Client: A tyrosine sits amid acidic side chains on the strands of my target, a bacterial DUF4314 domain-containing protein. What does that surface want from a nanobody?

The target is: MSNKTSKFRPGDIVRVLNGVRDPDFQANIGGWSGKVEEVDLIEDGSWLYTIVWDQDTLSVAGDDYESECERNNLDFERIYLEEKDLELIIISGSDNNDSFLA

The starting nanobody is: QVQLQESGGGLVAAGGSLRLSCAASGNTIIIRTTGWYRQAPGKERELVASIISGGYANYADSVKGRFTISRDNAKNTVYLAMASLKPEDTAVYYCAAANSRSSSFWGNDEEDYDYWGQGTQVTVSS

Consultant: Every structure and binding effect we discuss is inferred by computation, and none is measured. Numbering runs sequentially along each chain, with no antibody scheme.

That tyrosine is target Y80. At the start, binder I52, S53 and Y56 in CDR2 and F105 in CDR3 gather around it. Binder R32 in CDR1 hydrogen-bonds to it and forms a salt bridge with target E38. Each step mutates the incumbent, the best design so far.

Client: Is binding diminished in the variant with F to I at position 105?

Consultant: No, it is predicted to be enhanced, and this becomes the incumbent. The phenylalanine lies against target D40, L48 and Y80. Isoleucine keeps D40 and Y80, while binder I30 picks up target L74. A smaller, branched hydrophobe may fit this strand surface more easily.

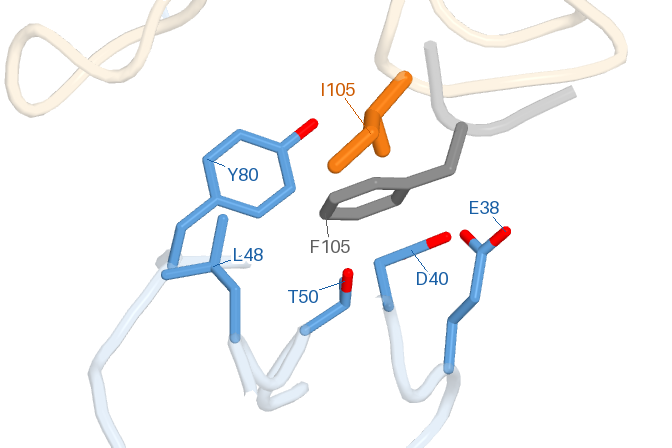
F to I at position 105 near target D40, L48 and Y80, with the old side chain gray, the new one orange and target residues blue. These views use one predicted model apiece and draw its polar contacts as dashes; the text goes by what most predictions agree on, which may be fewer bonds.

Client: I'd welcome your opinion on whether S to R at position 53 pushes affinity up or down.

Consultant: Down, by prediction, so the incumbent stays. Serine only grazes the target, whereas arginine forms salt bridges with target D22 and D24 and hydrogen-bonds to Y65 and the backbone of D75 and R78. However, binder I30 loses target L74 and D75, and binder R32 loses its hydrogen bond to Y80. Those CDR1 losses may outweigh the gains.

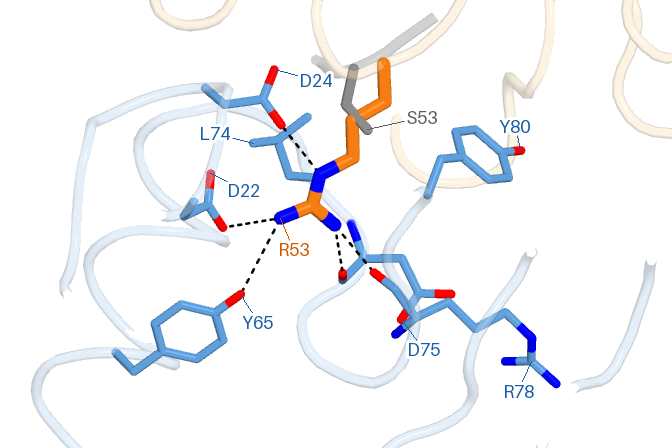
S to R at position 53, with target D22, D24, Y65, D75 and R78.

Client: Is S to R at position 53, with Y to R at 59 and R to E at 101, expected to increase affinity?

Consultant: Yes, an increase is expected, and all three carry forward. Binder R53 again pairs with target D22 and D24. At 59, arginine keeps the backbone hydrogen bond to target E43 and adds a salt bridge, while binder K64 also meets E43. Position 101 in CDR3 has no stable contact before or after. Since R53 alone fares worse, its companions evidently matter, though their shares cannot be separated.

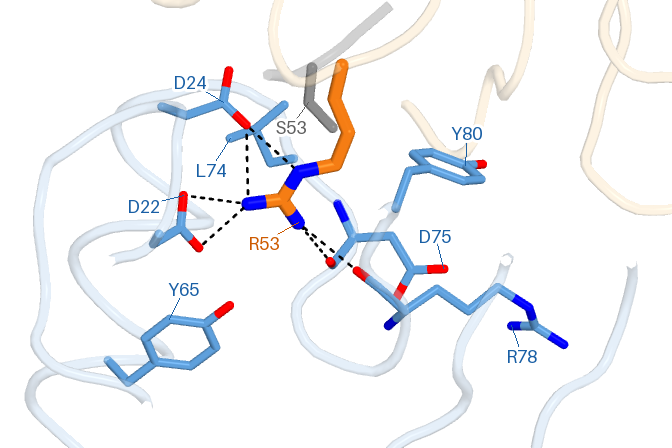
S to R at position 53, with target D22, D24, L74 and Y80.

Client: Does G to L at position 54 disrupt association with the target?

Consultant: Yes, modelled association is severely disrupted, and glycine stays. Its backbone hydrogen-bonds to target D24, whereas the leucine variant cannot be placed reliably. This part of CDR2 may need glycine's flexibility or lack room for a side chain.

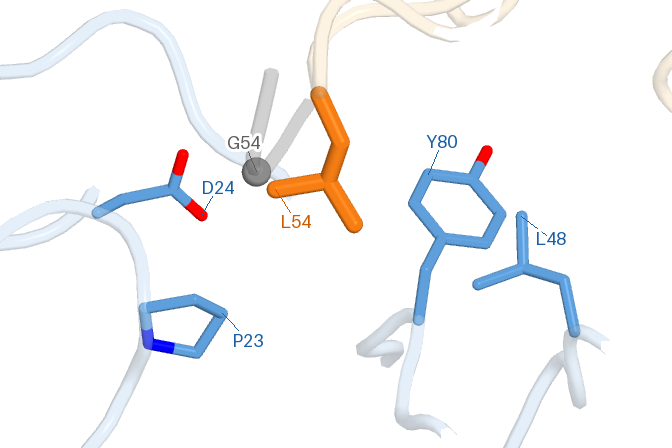
G to L at position 54, with target P23, D24 and Y80.

Client: Is binding diminished with W to I at position 106?

Consultant: Yes, predicted binding is diminished, so the mutation is dropped. The CDR3 tryptophan rests on target I42 and hydrogen-bonds to the L41 backbone. Isoleucine touches target D40 and I42, but its side chain cannot donate that bond. This may be the cost, despite new contacts from binder S104 and I105.

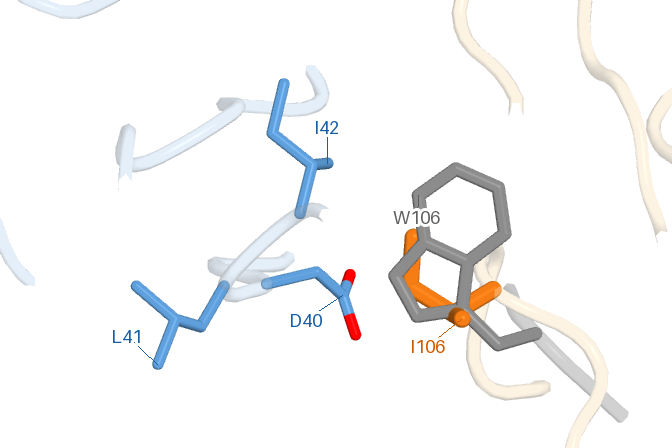
W to I at position 106, with target D40, L41 and I42.

Client: Do R to Q at position 32, G to L at 54 and Y to G at 56 push affinity up or down?

Consultant: Far down in the prediction, and none is kept. No dependable bound arrangement emerges. In the incumbent, binder R32 pairs with target E38, G54 bonds to target D24, and Y56 covers target L48 and E82. Leucine at 54 is already damaging alone, so the other two cannot be judged here.

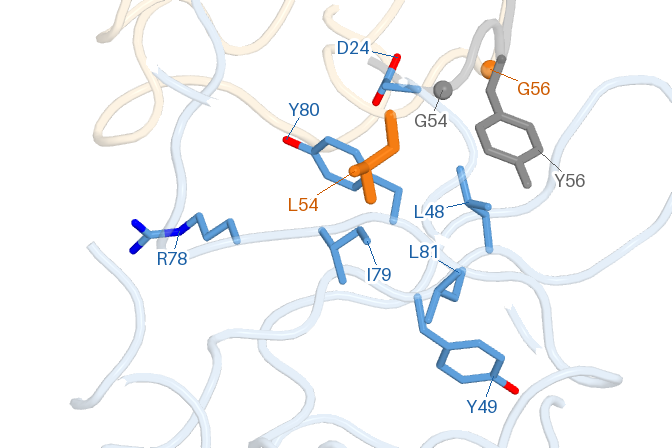
Y to G at position 56 and G to L at 54, laid onto the earlier design's pose, with target D24, L48 and Y80.

Client: Are R to S at position 53 and W to F at 106 expected to increase affinity?

Consultant: No, a large decrease is expected, and the incumbent stands. The variant has no trustworthy placement. Serine cannot make arginine's salt bridges to target D22 and D24, and phenylalanine lacks the ring NH that bonds to target L41. Earlier designs tolerate S53, so losing both anchors together may be the trouble.

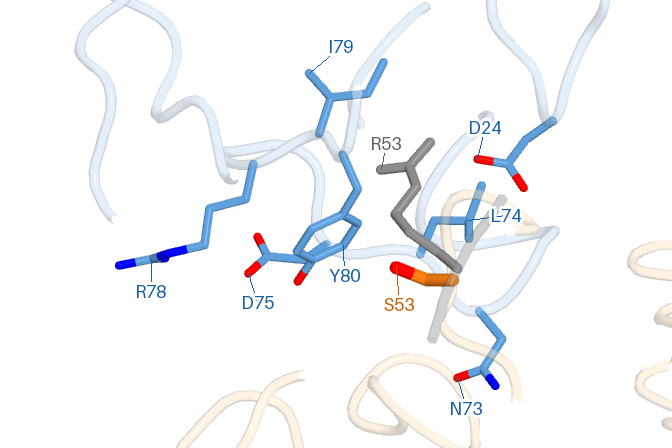
R to S at position 53, with target D24, L74, D75 and Y80.

Client: Does Y to V at position 56 disrupt association?

Consultant: Yes, computed association is badly disrupted, so tyrosine remains. Its ring spans target L48 and E82, and with valine the binder finds no convincing position. A short, branched side chain probably cannot cover that stretch.

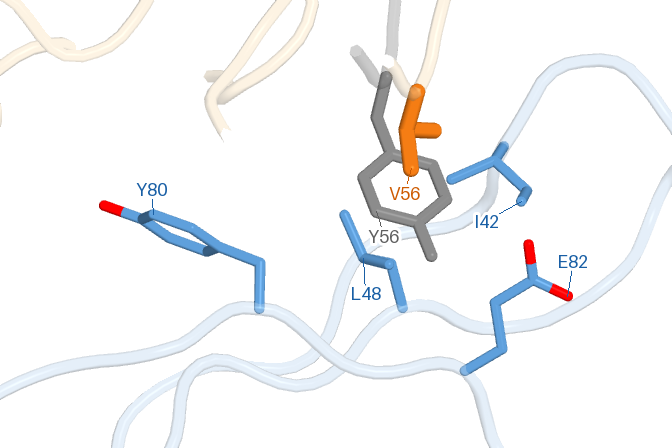
Y to V at position 56, with target I42, L48, Y80 and E82.

Client: Is binding diminished with I to S at position 29 and S to R at 100?

Consultant: Yes, it is predicted to be diminished, and neither is retained. Position 29 in CDR1 only skims the target loop around N73 with either residue. Binder S100 has no lasting contact, but arginine there presses against target R78. Repulsion between the positive charges is plausible, although this step does not isolate it.

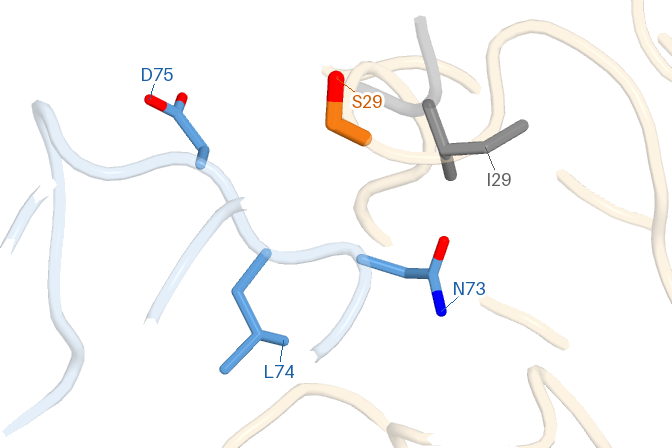
I to S at position 29, with target N73, L74 and D75.

Client: In your opinion, does I to K at position 105 push affinity up or down?

Consultant: Down, as modelled, so isoleucine stays. Where isoleucine simply leans on target D40, lysine forms salt bridges with E38 and D40, hydrogen-bonds to T50 and touches Y80. Meanwhile, binder R32 loses its packing against Y80, and W106 its bond to target L41. Stripping water from a charged group may cost more than the new pairings repay.

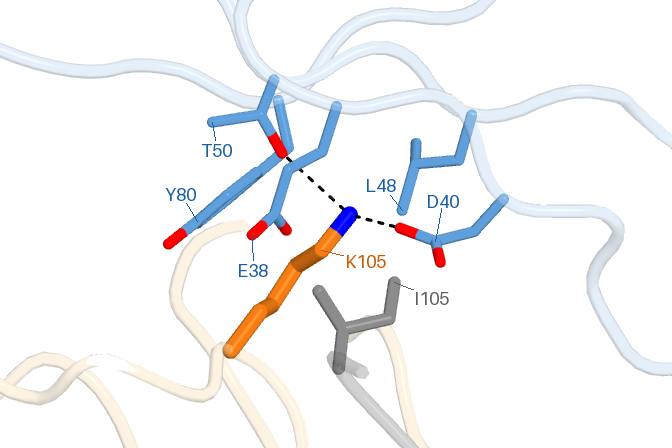
I to K at position 105, with target E38, D40, T50 and Y80.

Client: Are I to Y at position 52 and G to W at 54 expected to increase affinity?

Consultant: No, a steep decrease is expected, and both are discarded. Binder I52 sits against target Y80 and G54 bonds to target D24, but the variant yields no reliable complex. Two large rings probably crowd this closely fitted part of CDR2.

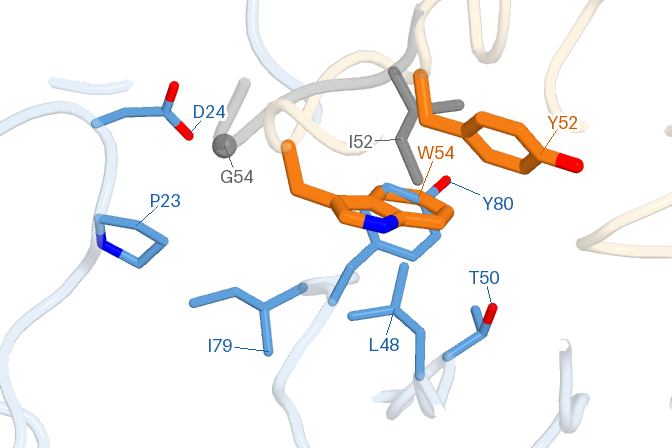
G to W at position 54 and I to Y at 52, laid onto the earlier design's pose, with target P23, D24 and Y80.

Client: Do I to Y at position 52, G to R at 54 and N to Q at 58 disrupt association?

Consultant: Yes, severe disruption is predicted, leaving the incumbent unchanged. The same contacts with target Y80 and D24 are at stake, while binder N58 only brushes target E43. The variant's placement is too uncertain to read, but the result fits a need for glycine at 54, even when the replacement complements the nearby acids.

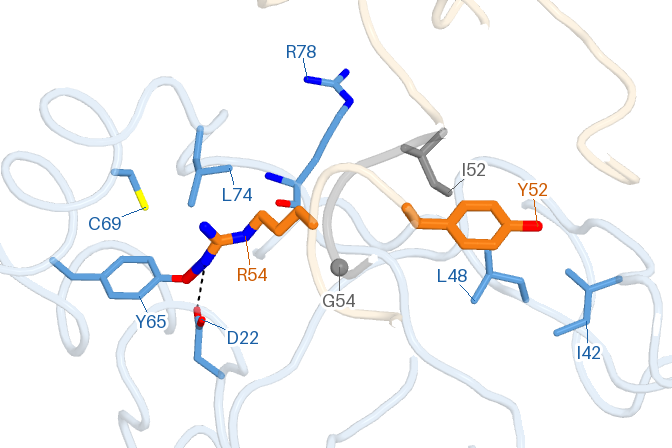
G to R at position 54 and I to Y at 52, with target D22, L48, Y65 and L74.

Client: Is binding diminished with W to L at position 106 and N to R at 108?

Consultant: No, predicted binding is enhanced, giving a new incumbent. Leucine keeps the contact with target I42 and bonds through its backbone to D40. Position 108, previously unengaged, now forms a salt bridge with target D40 and takes over tryptophan's bond to the L41 backbone. Binder I105 also gains contacts with target E38, D40 and L48. The two mutations may be sharing tryptophan's former work.

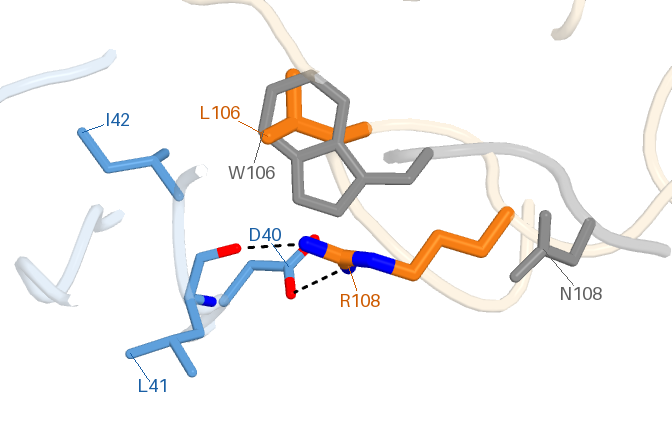
W to L at position 106 and N to R at 108, with target D40, L41 and I42.

Client: Which way do A to K at position 57, R to N at 59 and S to M at 100 push affinity?

Consultant: Sharply down, by prediction, so none carries forward. Binder R59 holds target E43 through a salt bridge, packing and a backbone hydrogen bond, whereas asparagine hardly reaches it. Position 57 stays marginal, and M100 settles against target R78. Losing the grip on E43 is a likely cause, but the others may contribute.

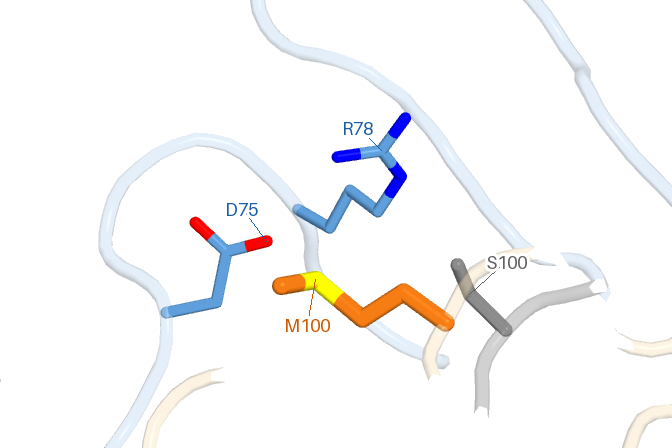
S to M at position 100, with target D75 and R78.

Client: Are Y to D at position 56 and I to L at 105 expected to increase affinity?

Consultant: No, a large decrease is expected, with no credible bound structure, and the incumbent holds. Binder Y56 covers target L48, Y80 and E82, while I105 lies along target E38 to D40 and reaches L48 and Y80. Aspartate removes the ring and would put a negative charge near E82, which may suffice. Leucine's own effect is unknown.

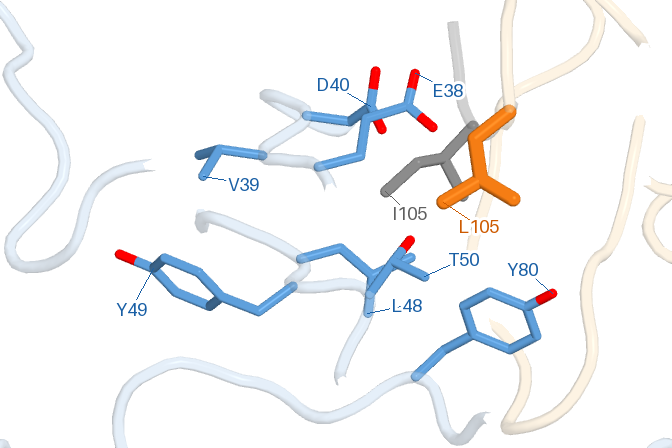
I to L at position 105, with target E38, V39, D40, L48 and Y80.

Client: Do I to L at position 29, I to V at 52 and A to F at 57 disrupt association?

Consultant: No, modelled association is promoted, and this becomes the incumbent. Position 29 shifts from target L74 and D75 to N73 and L74. Valine still meets target Y80, and F57 only grazes I42 and E43. Binder R32 gains a salt bridge with target E37 but leaves Y80 for the like-charged R78. Binder R108 loses its salt bridge to D40, and binder N76 its hydrogen bond to target N73. These mixed changes do not clearly explain the gain.

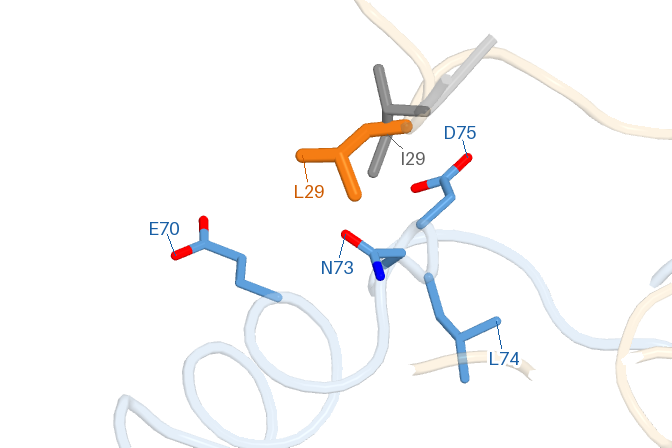
I to L at position 29, with target N73, L74 and D75.

Client: Is binding diminished with R to K at position 32, S to G at 102 and I to F at 105?

Consultant: Yes, greatly diminished in the prediction, so all are rejected. The binder shifts, and none of the three positions keeps a stable contact. Gone are R32's salt bridges to target E37 and E38, S102's backbone bond to E38, and I105's broad contact around target D40 and Y80. No single mutation can be blamed.

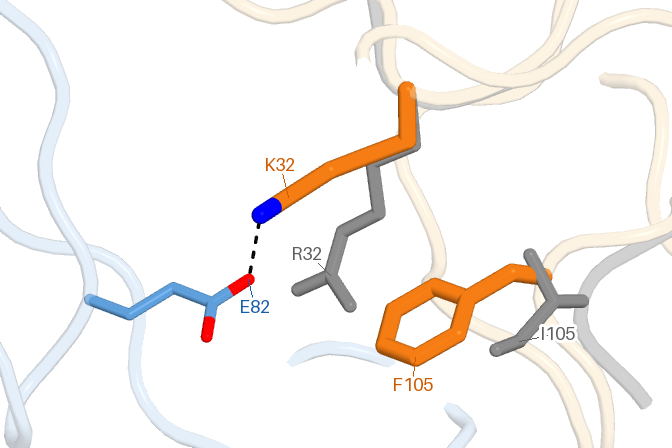
I to F at position 105 and R to K at 32, with the old binder laid onto the new pose and target E82 drawn.

Client: Which design comes out best overall?

Consultant: It carries L29, V52, R53, F57, R59, E101, I105, L106 and R108. It is predicted to bind far better than the start, with a confidently modelled interface.

Its sequence is: QVQLQESGGGLVAAGGSLRLSCAASGNTLIIRTTGWYRQAPGKERELVASIVRGGYFNRADSVKGRFTISRDNAKNTVYLAMASLKPEDTAVYYCAAANSESSSILGRDEEDYDYWGQGTQVTVSS

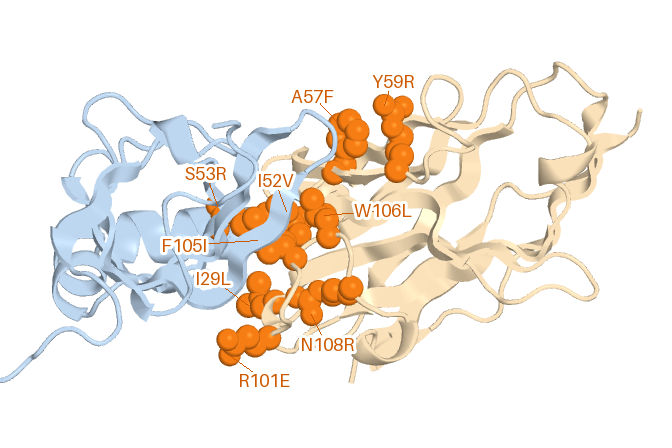
The whole final complex, with the target pale blue, the binder pale orange and side chains that differ from the start as orange spheres.

Client: So what does this target want from a binder?

Consultant: The predictions favor a hydrophobic cluster around target Y80, with a compact aliphatic residue at binder position 52, tyrosine at 56 and isoleucine at 105. Around it, they favor arginines facing acids: binder R32 at target E37 and E38, R53 at D22 and D24, R59 at E43, and R108 at E38 or D40. The added arginines succeed only in combinations here. Backbone hydrogen bonds complete the interface, from binder G54 to target D24 and from CDR3 to target E38 and D40, with leucines at 29 and 106 covering target L74 and I42.

The predictions argue against bulk at 54, losing the ring at 56 and lysine at 105. More tentatively, they disfavor long side chains at 100, beside target R78. Even on this acidic surface, an extra salt bridge may not pay if neighboring contacts are lost.